# Side-chain swaps in a nanobody against a TonB-dependent receptor plug domain-containing protein

The target was a TonB-dependent receptor plug domain-containing protein from Prolixibacteraceae.

Target sequence: MAANKESKPENTSTNTTAPTQLSGEVIDKNTNETLVGVKVTIDGTDKVAYTDFDGKYRFDNLKPGKYKLTASYISYENSTVENILLTPKANEVDFSLKNSN

Starting nanobody, numbered sequentially along the chain: QVQLVESGGGLVQAGGSLRLSCAASGFTFSLRDMAWFRRAPGKEREFVAAIILSNGGTFYTDSVKGRFTISRDHAKNTVSLQMNSLRPEDTAVYYCAATLRGYLTADAEAYDYWGQGTRVTVSA

Structure prediction before any mutation:
């Protein structure tokens, strides 16, 4: 088994973009308390997720690429993160929300 | 309080290879991501590649995909850019950048620390 350098004939098509995921946590900026039920939206799409009892949200089946996310919660200022680059590995974007008053 | 120093630039013929390195020093424990940008003569800086320091996830601008590889060395707080199949249009000053933010971005404004740059010249 010489170094027969022969790659697998099944070229795995490195150009095939595997679906990836994006998750994160949403907290109150002042208290660091996790926030349940925060709406997280991917701009330019109909995709929406809500934070769970641990303050965590998740999107599955995304393609790697450039994204913009907005977190919205009653009595809090909206928070938008732009120009997010998603990799084929797990991606994480956290939000710290400021209470409106 | 974080200092970045690039090395490995130089003159190379088209089709050749170079390996750039970026060594980080100072309070590096809070760095989340590192990236390479480049600036060709008379042009603005443009994003080249970035890496998530914690898990090695990478993102490349389209013009370098398949030719450039960004990698990290945990033990040395070093990020490298292996540049293969170089073309004259890759001629630029290459800058290393680092950020405390928790997500990758191509937006130069999001990077907190910058190196002084290393010049790469690719001759025809």
């Amino acid at each position: 088994m010489a170094a027969n350098k022969e790659s697998k004939p099944e070229n795995t098509s490195t150009n095939t973009t595997a679906p990836t995921q994006l998750s994160g946590e949403v907290i109150d900026k002042n208290t660091n308390e996790t926030l349940v039920g925060v709406k997280v939206t991917i701009d330019g799409t109909d995709k929406v997720a809500y934070t769970d009892f641990d303050g965590k949200y998740r999107f599955d089946n995304l393609k790697p690429g450039k994204y913009k996310l907005t977190a919205s919660y009653i009595s809090y200022e909206n928070s938008t993160v732009e120009n997010i680059l998603l990799t084929p590995k797990a991606n994480e974007v956290d939000f710290s929300l400021k209470n409106s008053n | 309080q974080v200092q970045l120093v690039e090395s490995g630039g130089g003159l190379v013929q088209a089709g050749g290879s170079l390996r750039l390195s970026c060594a980080a020093s100072g309070f590096t424990f809070s760095l989340r991501d590192m990236a390479w940008f480049r600036r060709a003569p008379g042009k603005e800086r443009e994003f080249v590649a970035a890496i998530i320091l914690s898990n090695g996830g990478t993102f490349y601008t389209d013009s370098v995909k398949g030719r450039f590889t960004i990698s990290r060395d945990h033990a040395k707080n070093t990020v490298s850019l292996q540049m293969n199949s170089l073309r004259p249009e890759d001629t630029a000053v290459y800058y290393c950048a680092a950020t405390l933010r928790g997500y990758l971005t191509a937006d130069a404004e999001a990077y907190d620390y910058w190196g002084q740059g290393t010049r790469v010249t690719v001759s025809a």

All structures and outcomes were computed rather than measured, with each change in binding taken from a structure prediction model's assessment of the interface.

## CDR2 and the target's K89–A90 loop

The first mutant carried N55E, in the binder's CDR2. N55 hydrogen-bonded through its backbone to target K89 and also bonded to the backbone of target A90. Predicted affinity fell sharply, leaving the starting design as the incumbent, or best so far. The mutant could not be placed reliably on the target. Glutamate is longer than asparagine and its side chain cannot donate a hydrogen bond, so it may have suited this loop poorly despite the nearby lysine.

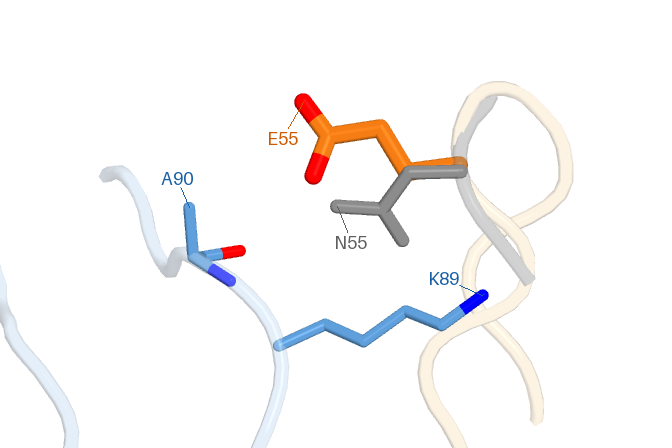
N55E laid onto the earlier pose near target K89 and A90, with the old side chain gray, the new one orange and target residues blue. Each close-up shows one of several predicted models, with close polar atoms joined by dashes; only those that persist from model to model count as bonds in the text.

## CDR3 along the target's L85 strand and D94

L104W changed a CDR3 leucine that rested against target L85 and shared a backbone-to-backbone hydrogen bond with it. The mutant was predicted to bind far worse. No dependable pose emerged, but a plausible inference is that the bulky indole could not fit where the backbones paired.

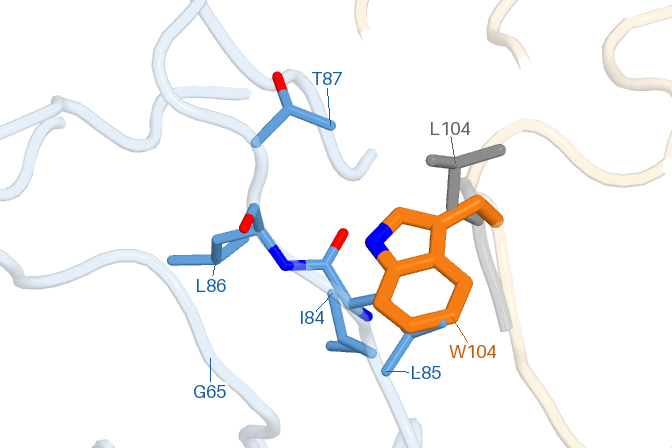
L104W superimposed on the earlier pose, with target G65 and I84 through T87.

G102K put a long, positively charged side chain on a CDR3 glycine that had only grazed target E92. Predicted affinity rose, and this mutant became the incumbent. K102 lay against target D94 and formed a salt bridge with it, while binder R32 gained a salt bridge to target E92. Better charge pairing with this acidic patch probably accounted for the gain.

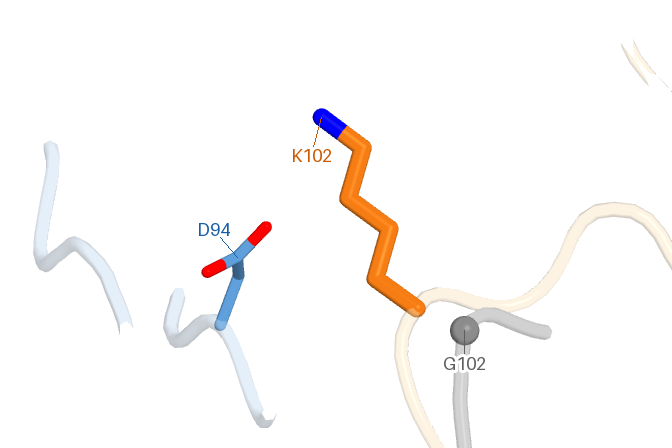
G102K beside target D94.

## The binder residues around target L85

With K102 in place, L104H replaced the leucine lying against target L85 with a polar ring. The calculation strongly disfavored it. The resulting complex was too uncertain for its contacts to be read, though histidine presumably matched neither the shape nor the hydrophobic character of leucine.

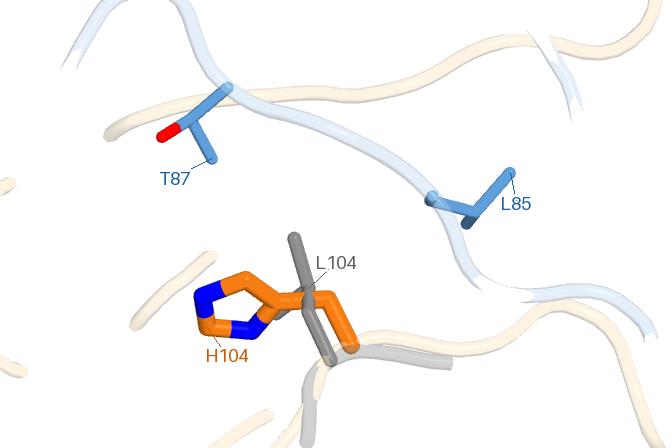
L104H with target L85 and T87.

F59W enlarged the CDR2 phenylalanine that covered target G65 and L85. This swap was expected to hurt and was not kept. W59 retained both contacts and reached target L86, but the binder's framework residue F47 lost its contact with L85. The larger ring may have extended its own reach at a neighbor's expense.

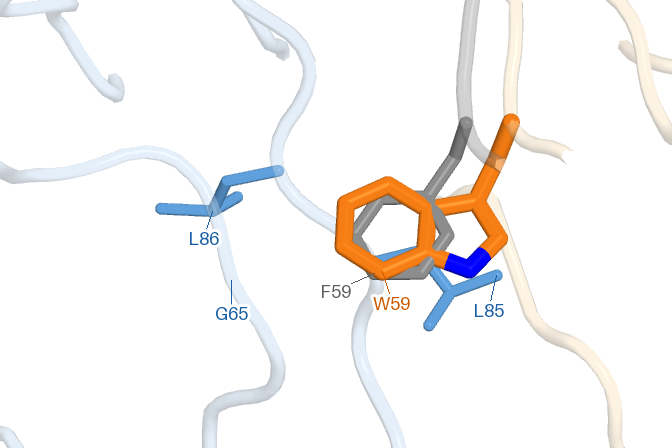
F59W with target G65, L85 and L86.

L104F exchanged the leucine paired with target L85 for a purely hydrophobic aromatic residue. Predicted affinity dropped steeply, and the model found no convincing binding arrangement. Hydrophobicity alone therefore seemed insufficient here: a flat, rigid ring probably could not occupy the space as the smaller, branched leucine did.

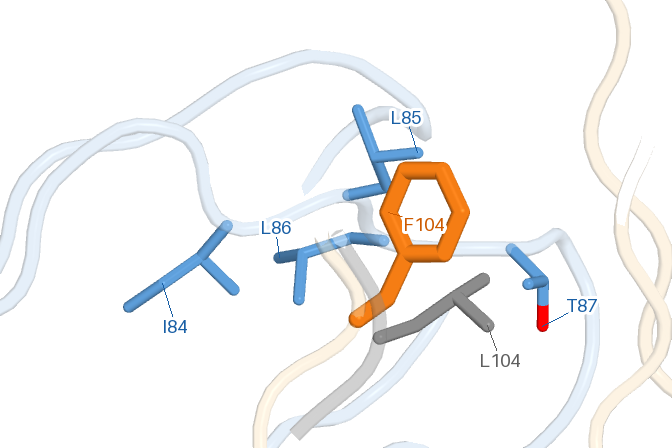
L104F overlaid on the earlier pose, alongside target I84 through T87.

G57A/L104Y combined swaps in separate loops. G57, in CDR2, lightly brushed target T87 and K89, while L104 held its backbone bond and packing with target L85. The double mutant was far inferior by the score and had no trustworthy pose. Tyrosine fitted the pattern of the other rings at position 104, but neither swap was isolated, so the loss could not be apportioned.

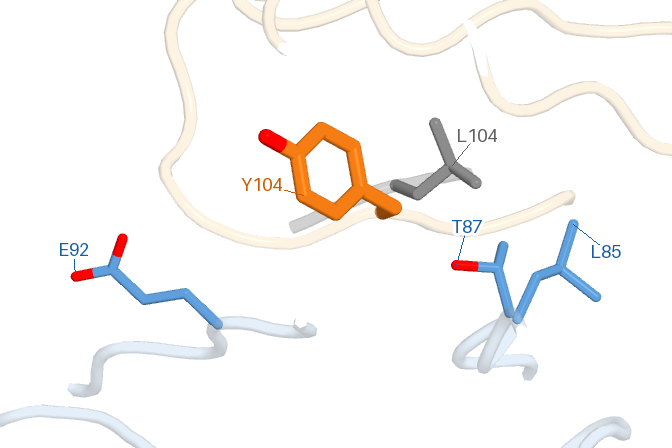
The L104Y swap of G57A/L104Y, with target L85, T87 and E92.

## CDR2 beside target T87 and G65

T58A trimmed a CDR2 threonine that made only glancing contact with target T87 and P88. The mutant was predicted to bind better, so A58 joined K102 in the incumbent. Alanine touched the same residues just as lightly, and the contacts did not explain the improvement.

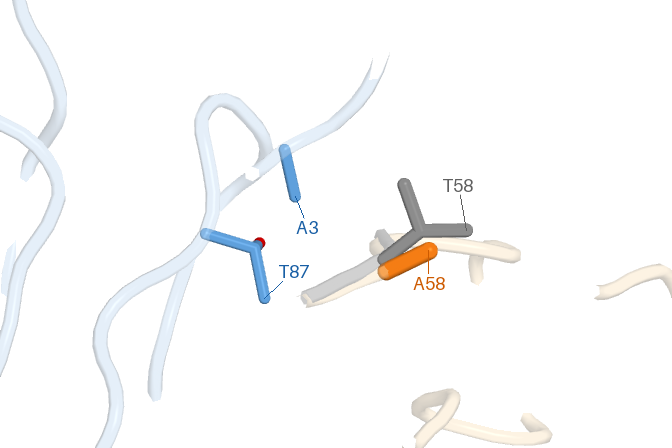
T58A with target A3 and T87.

F59W was then tried next to the new A58, again replacing the ring that lay over target G65 and L85. Predicted affinity fell, and phenylalanine stayed. W59 kept those partners, but the binder shifted, separating its I52 from target T87 and its A106 from target L85. In both backgrounds, tryptophan appeared to disturb the packing around it.

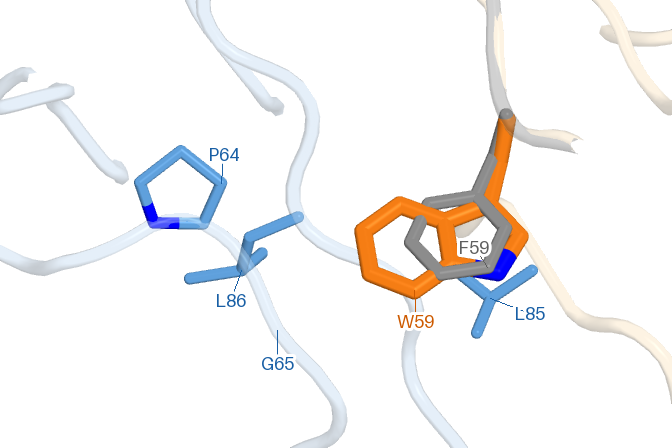
F59W with the old binder laid onto the new pose, showing target P64, G65, L85 and L86.

## CDR3 and its neighbors in CDR2

T99S removed a methyl group from a CDR3 residue that had no persistent contact with the target. The calculation favored it, and the incumbent became T58A/T99S/G102K. S99 made no lasting contact either, yet the pose shifted. Binder K102 gained packing and a salt bridge with target E92, giving up its packing and backbone hydrogen bond with target D94. The side chain of binder L104 moved its contact from target L85 to T87. The benefit was probably indirect, perhaps arising from a change in how the loop sat.

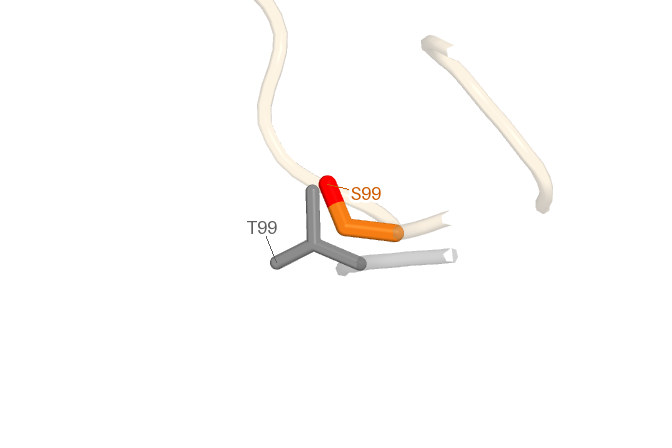
T99S, with no target residue near enough to be drawn.

G57A/L104F followed on this background. Binder G57 still skimmed target T87 and K89, while L104 now leaned on T87 and remained backbone-bonded to target L85. The pair was expected to hurt badly. No reliable complex was obtained. L104F had already caused a large loss alone, which made it the likelier cause, while the effect of G57A remained unknown.

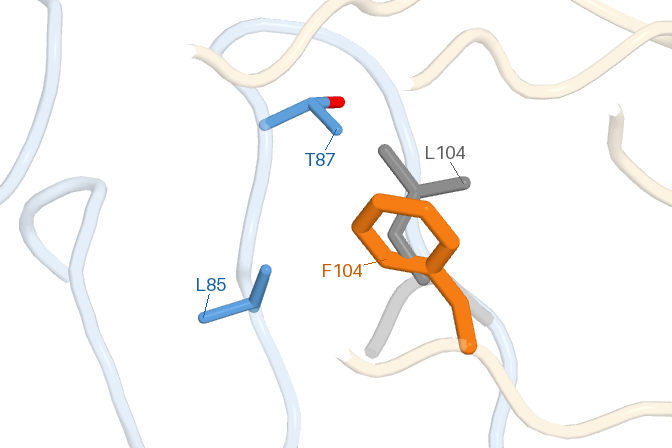
The L104F swap of G57A/L104F, placed on the earlier pose near target L85 and T87.

A106D introduced a negative charge at a CDR3 alanine in marginal contact with target N83 and L85. This mutant was inferior by the score and was set aside. The binder adopted a different pose, in which D106 formed a salt bridge with target K29. That ion pair apparently did not compensate for leaving the previous arrangement.

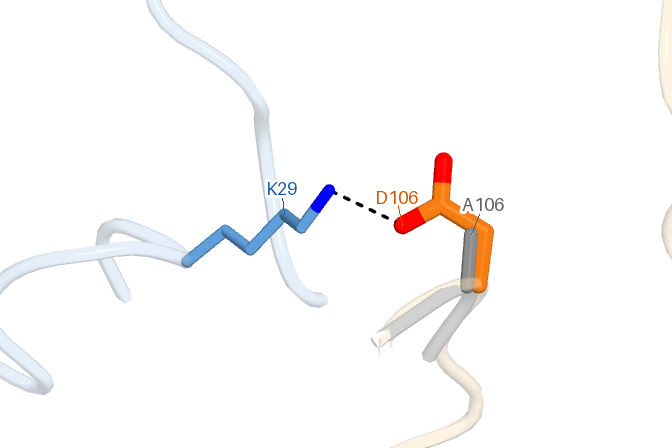
A106D and target K29, with the old binder superimposed on the new pose.

R101L replaced a CDR3 arginine that did not consistently touch the target. Predicted affinity declined, and the incumbent stood. L101 also lacked a stable contact, but the charge pairs rearranged. Binder R32 formed salt bridges with target E92 and D94, while K102 left E92 to lie against D94, and binder L104 lost contact with target T87. R101 may thus have helped position the loop without itself being a contact residue.

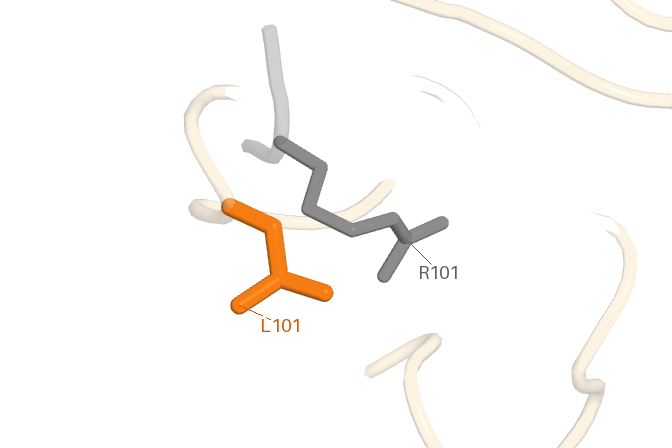
R101L, with no target residue within drawing distance.

F59I substituted a branched aliphatic side chain for the CDR2 ring over target G65 and L85. The mutant was predicted to bind much worse, and its placement on the target was uncertain. Glycine leaves backbone exposed for a flat ring to lie on, a fit that isoleucine probably could not reproduce. Together with F59W, this suggested a need for an aromatic ring of moderate size.

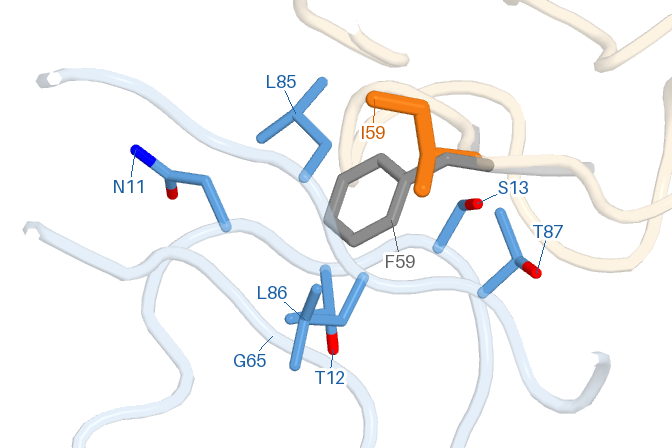
F59I laid onto the earlier pose, with target residues including G65, L85, L86 and T87.

L104H was repeated in the current incumbent, where the leucine contacted target T87 and paired with the backbone of target L85. Predicted affinity fell by a wide margin. The binder took up another pose, with H104 against target V93 and D94 and its backbone bonded to that of D94. The move away from L85 was consistent with the original site accommodating rings poorly.

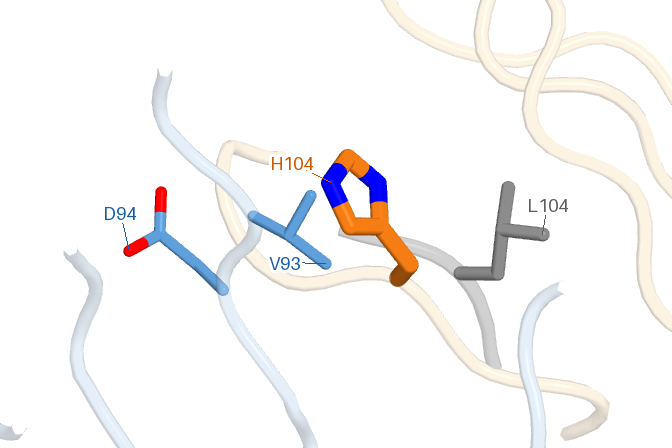
L104H with target V93 and D94, the old binder overlaid on the new pose.

## CDR1 and the flank of CDR3

D33T/A106D removed an acidic residue from CDR1 and added one to CDR3. D33 had no sustained target contact, and A106 only brushed target N83 and L85. The double mutant was superior by the score and became the incumbent. T33 made no regular contact, while D106 formed a salt bridge with target K66 and nestled against L85. Because A106D alone had been disfavored on the same background, D33T made the difference between those mutants, possibly by offsetting the added charge or altering loop support. D33T was never tried alone, so whether D106 added any benefit remained open.

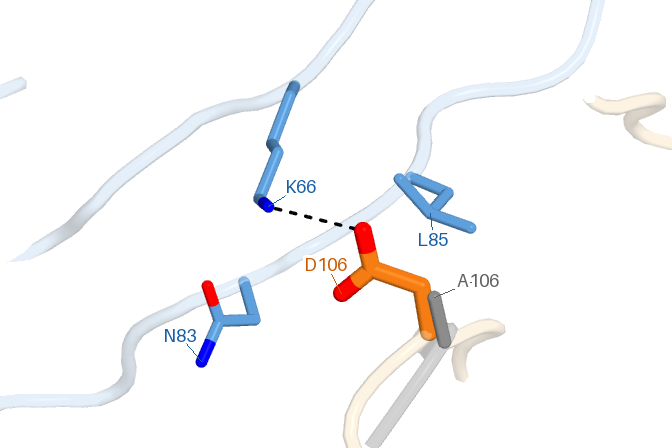
The A106D swap of D33T/A106D, with target K66, N83 and L85.

## The whole interface

The best design overall carried D33T/T58A/T99S/G102K/A106D. It was predicted to bind far better than the starting nanobody, and its interface was modelled with confidence.

Final sequence: QVQLVESGGGLVQAGGSLRLSCAASGFTFSLRTMAWFRRAPGKEREFVAAIILSNGGAFYTDSVKGRFTISRDHAKNTVSLQMNSLRPEDTAVYYCAASLRKYLTDDAEAYDYWGQGTRVTVSA

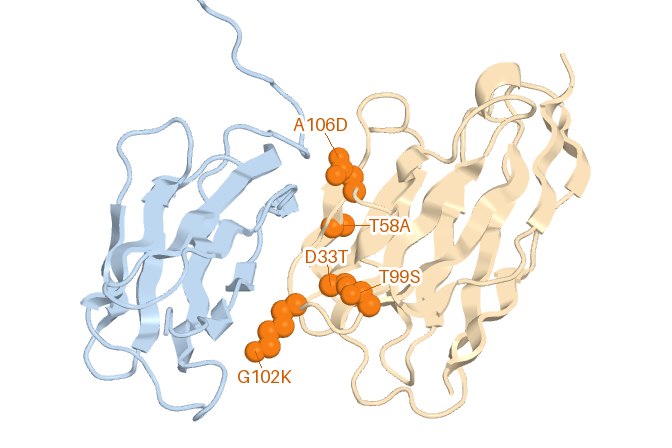
The final complex, with the target pale blue, the binder pale orange and side chains that differ from the start shown as orange spheres.

The predictions favored a closely fitted hydrophobic center around the target's L85 strand. Binder L104 paired with the backbone of L85 and rested on target T87, F47 contacted L85, and F59 covered target G65 and L85. Leucine was preferred at 104 over every ring tried, and phenylalanine at 59 over tryptophan and isoleucine. Binder Y103 lay across target V81, I84 and V93, and T105 hydrogen-bonded to the backbone of target N83, although these positions, like F47, were never varied.

Around that center, the calculation favored matched polar groups: asparagine at binder position 55 for the target's K89–A90 loop, and lysine at 102 for target E92 and D94. Aspartate at 106, facing target K66, was favored only together with D33T. Smaller side chains at binder positions 58 and 99 were also expected to help, probably indirectly.

By these predictions, the swaps to avoid were rings at 104, a larger ring or isoleucine at 59, glutamate at 55, leucine at 101 and A106D on its own. A new salt bridge was no guarantee of higher predicted affinity when the surrounding packing or the pose changed with it.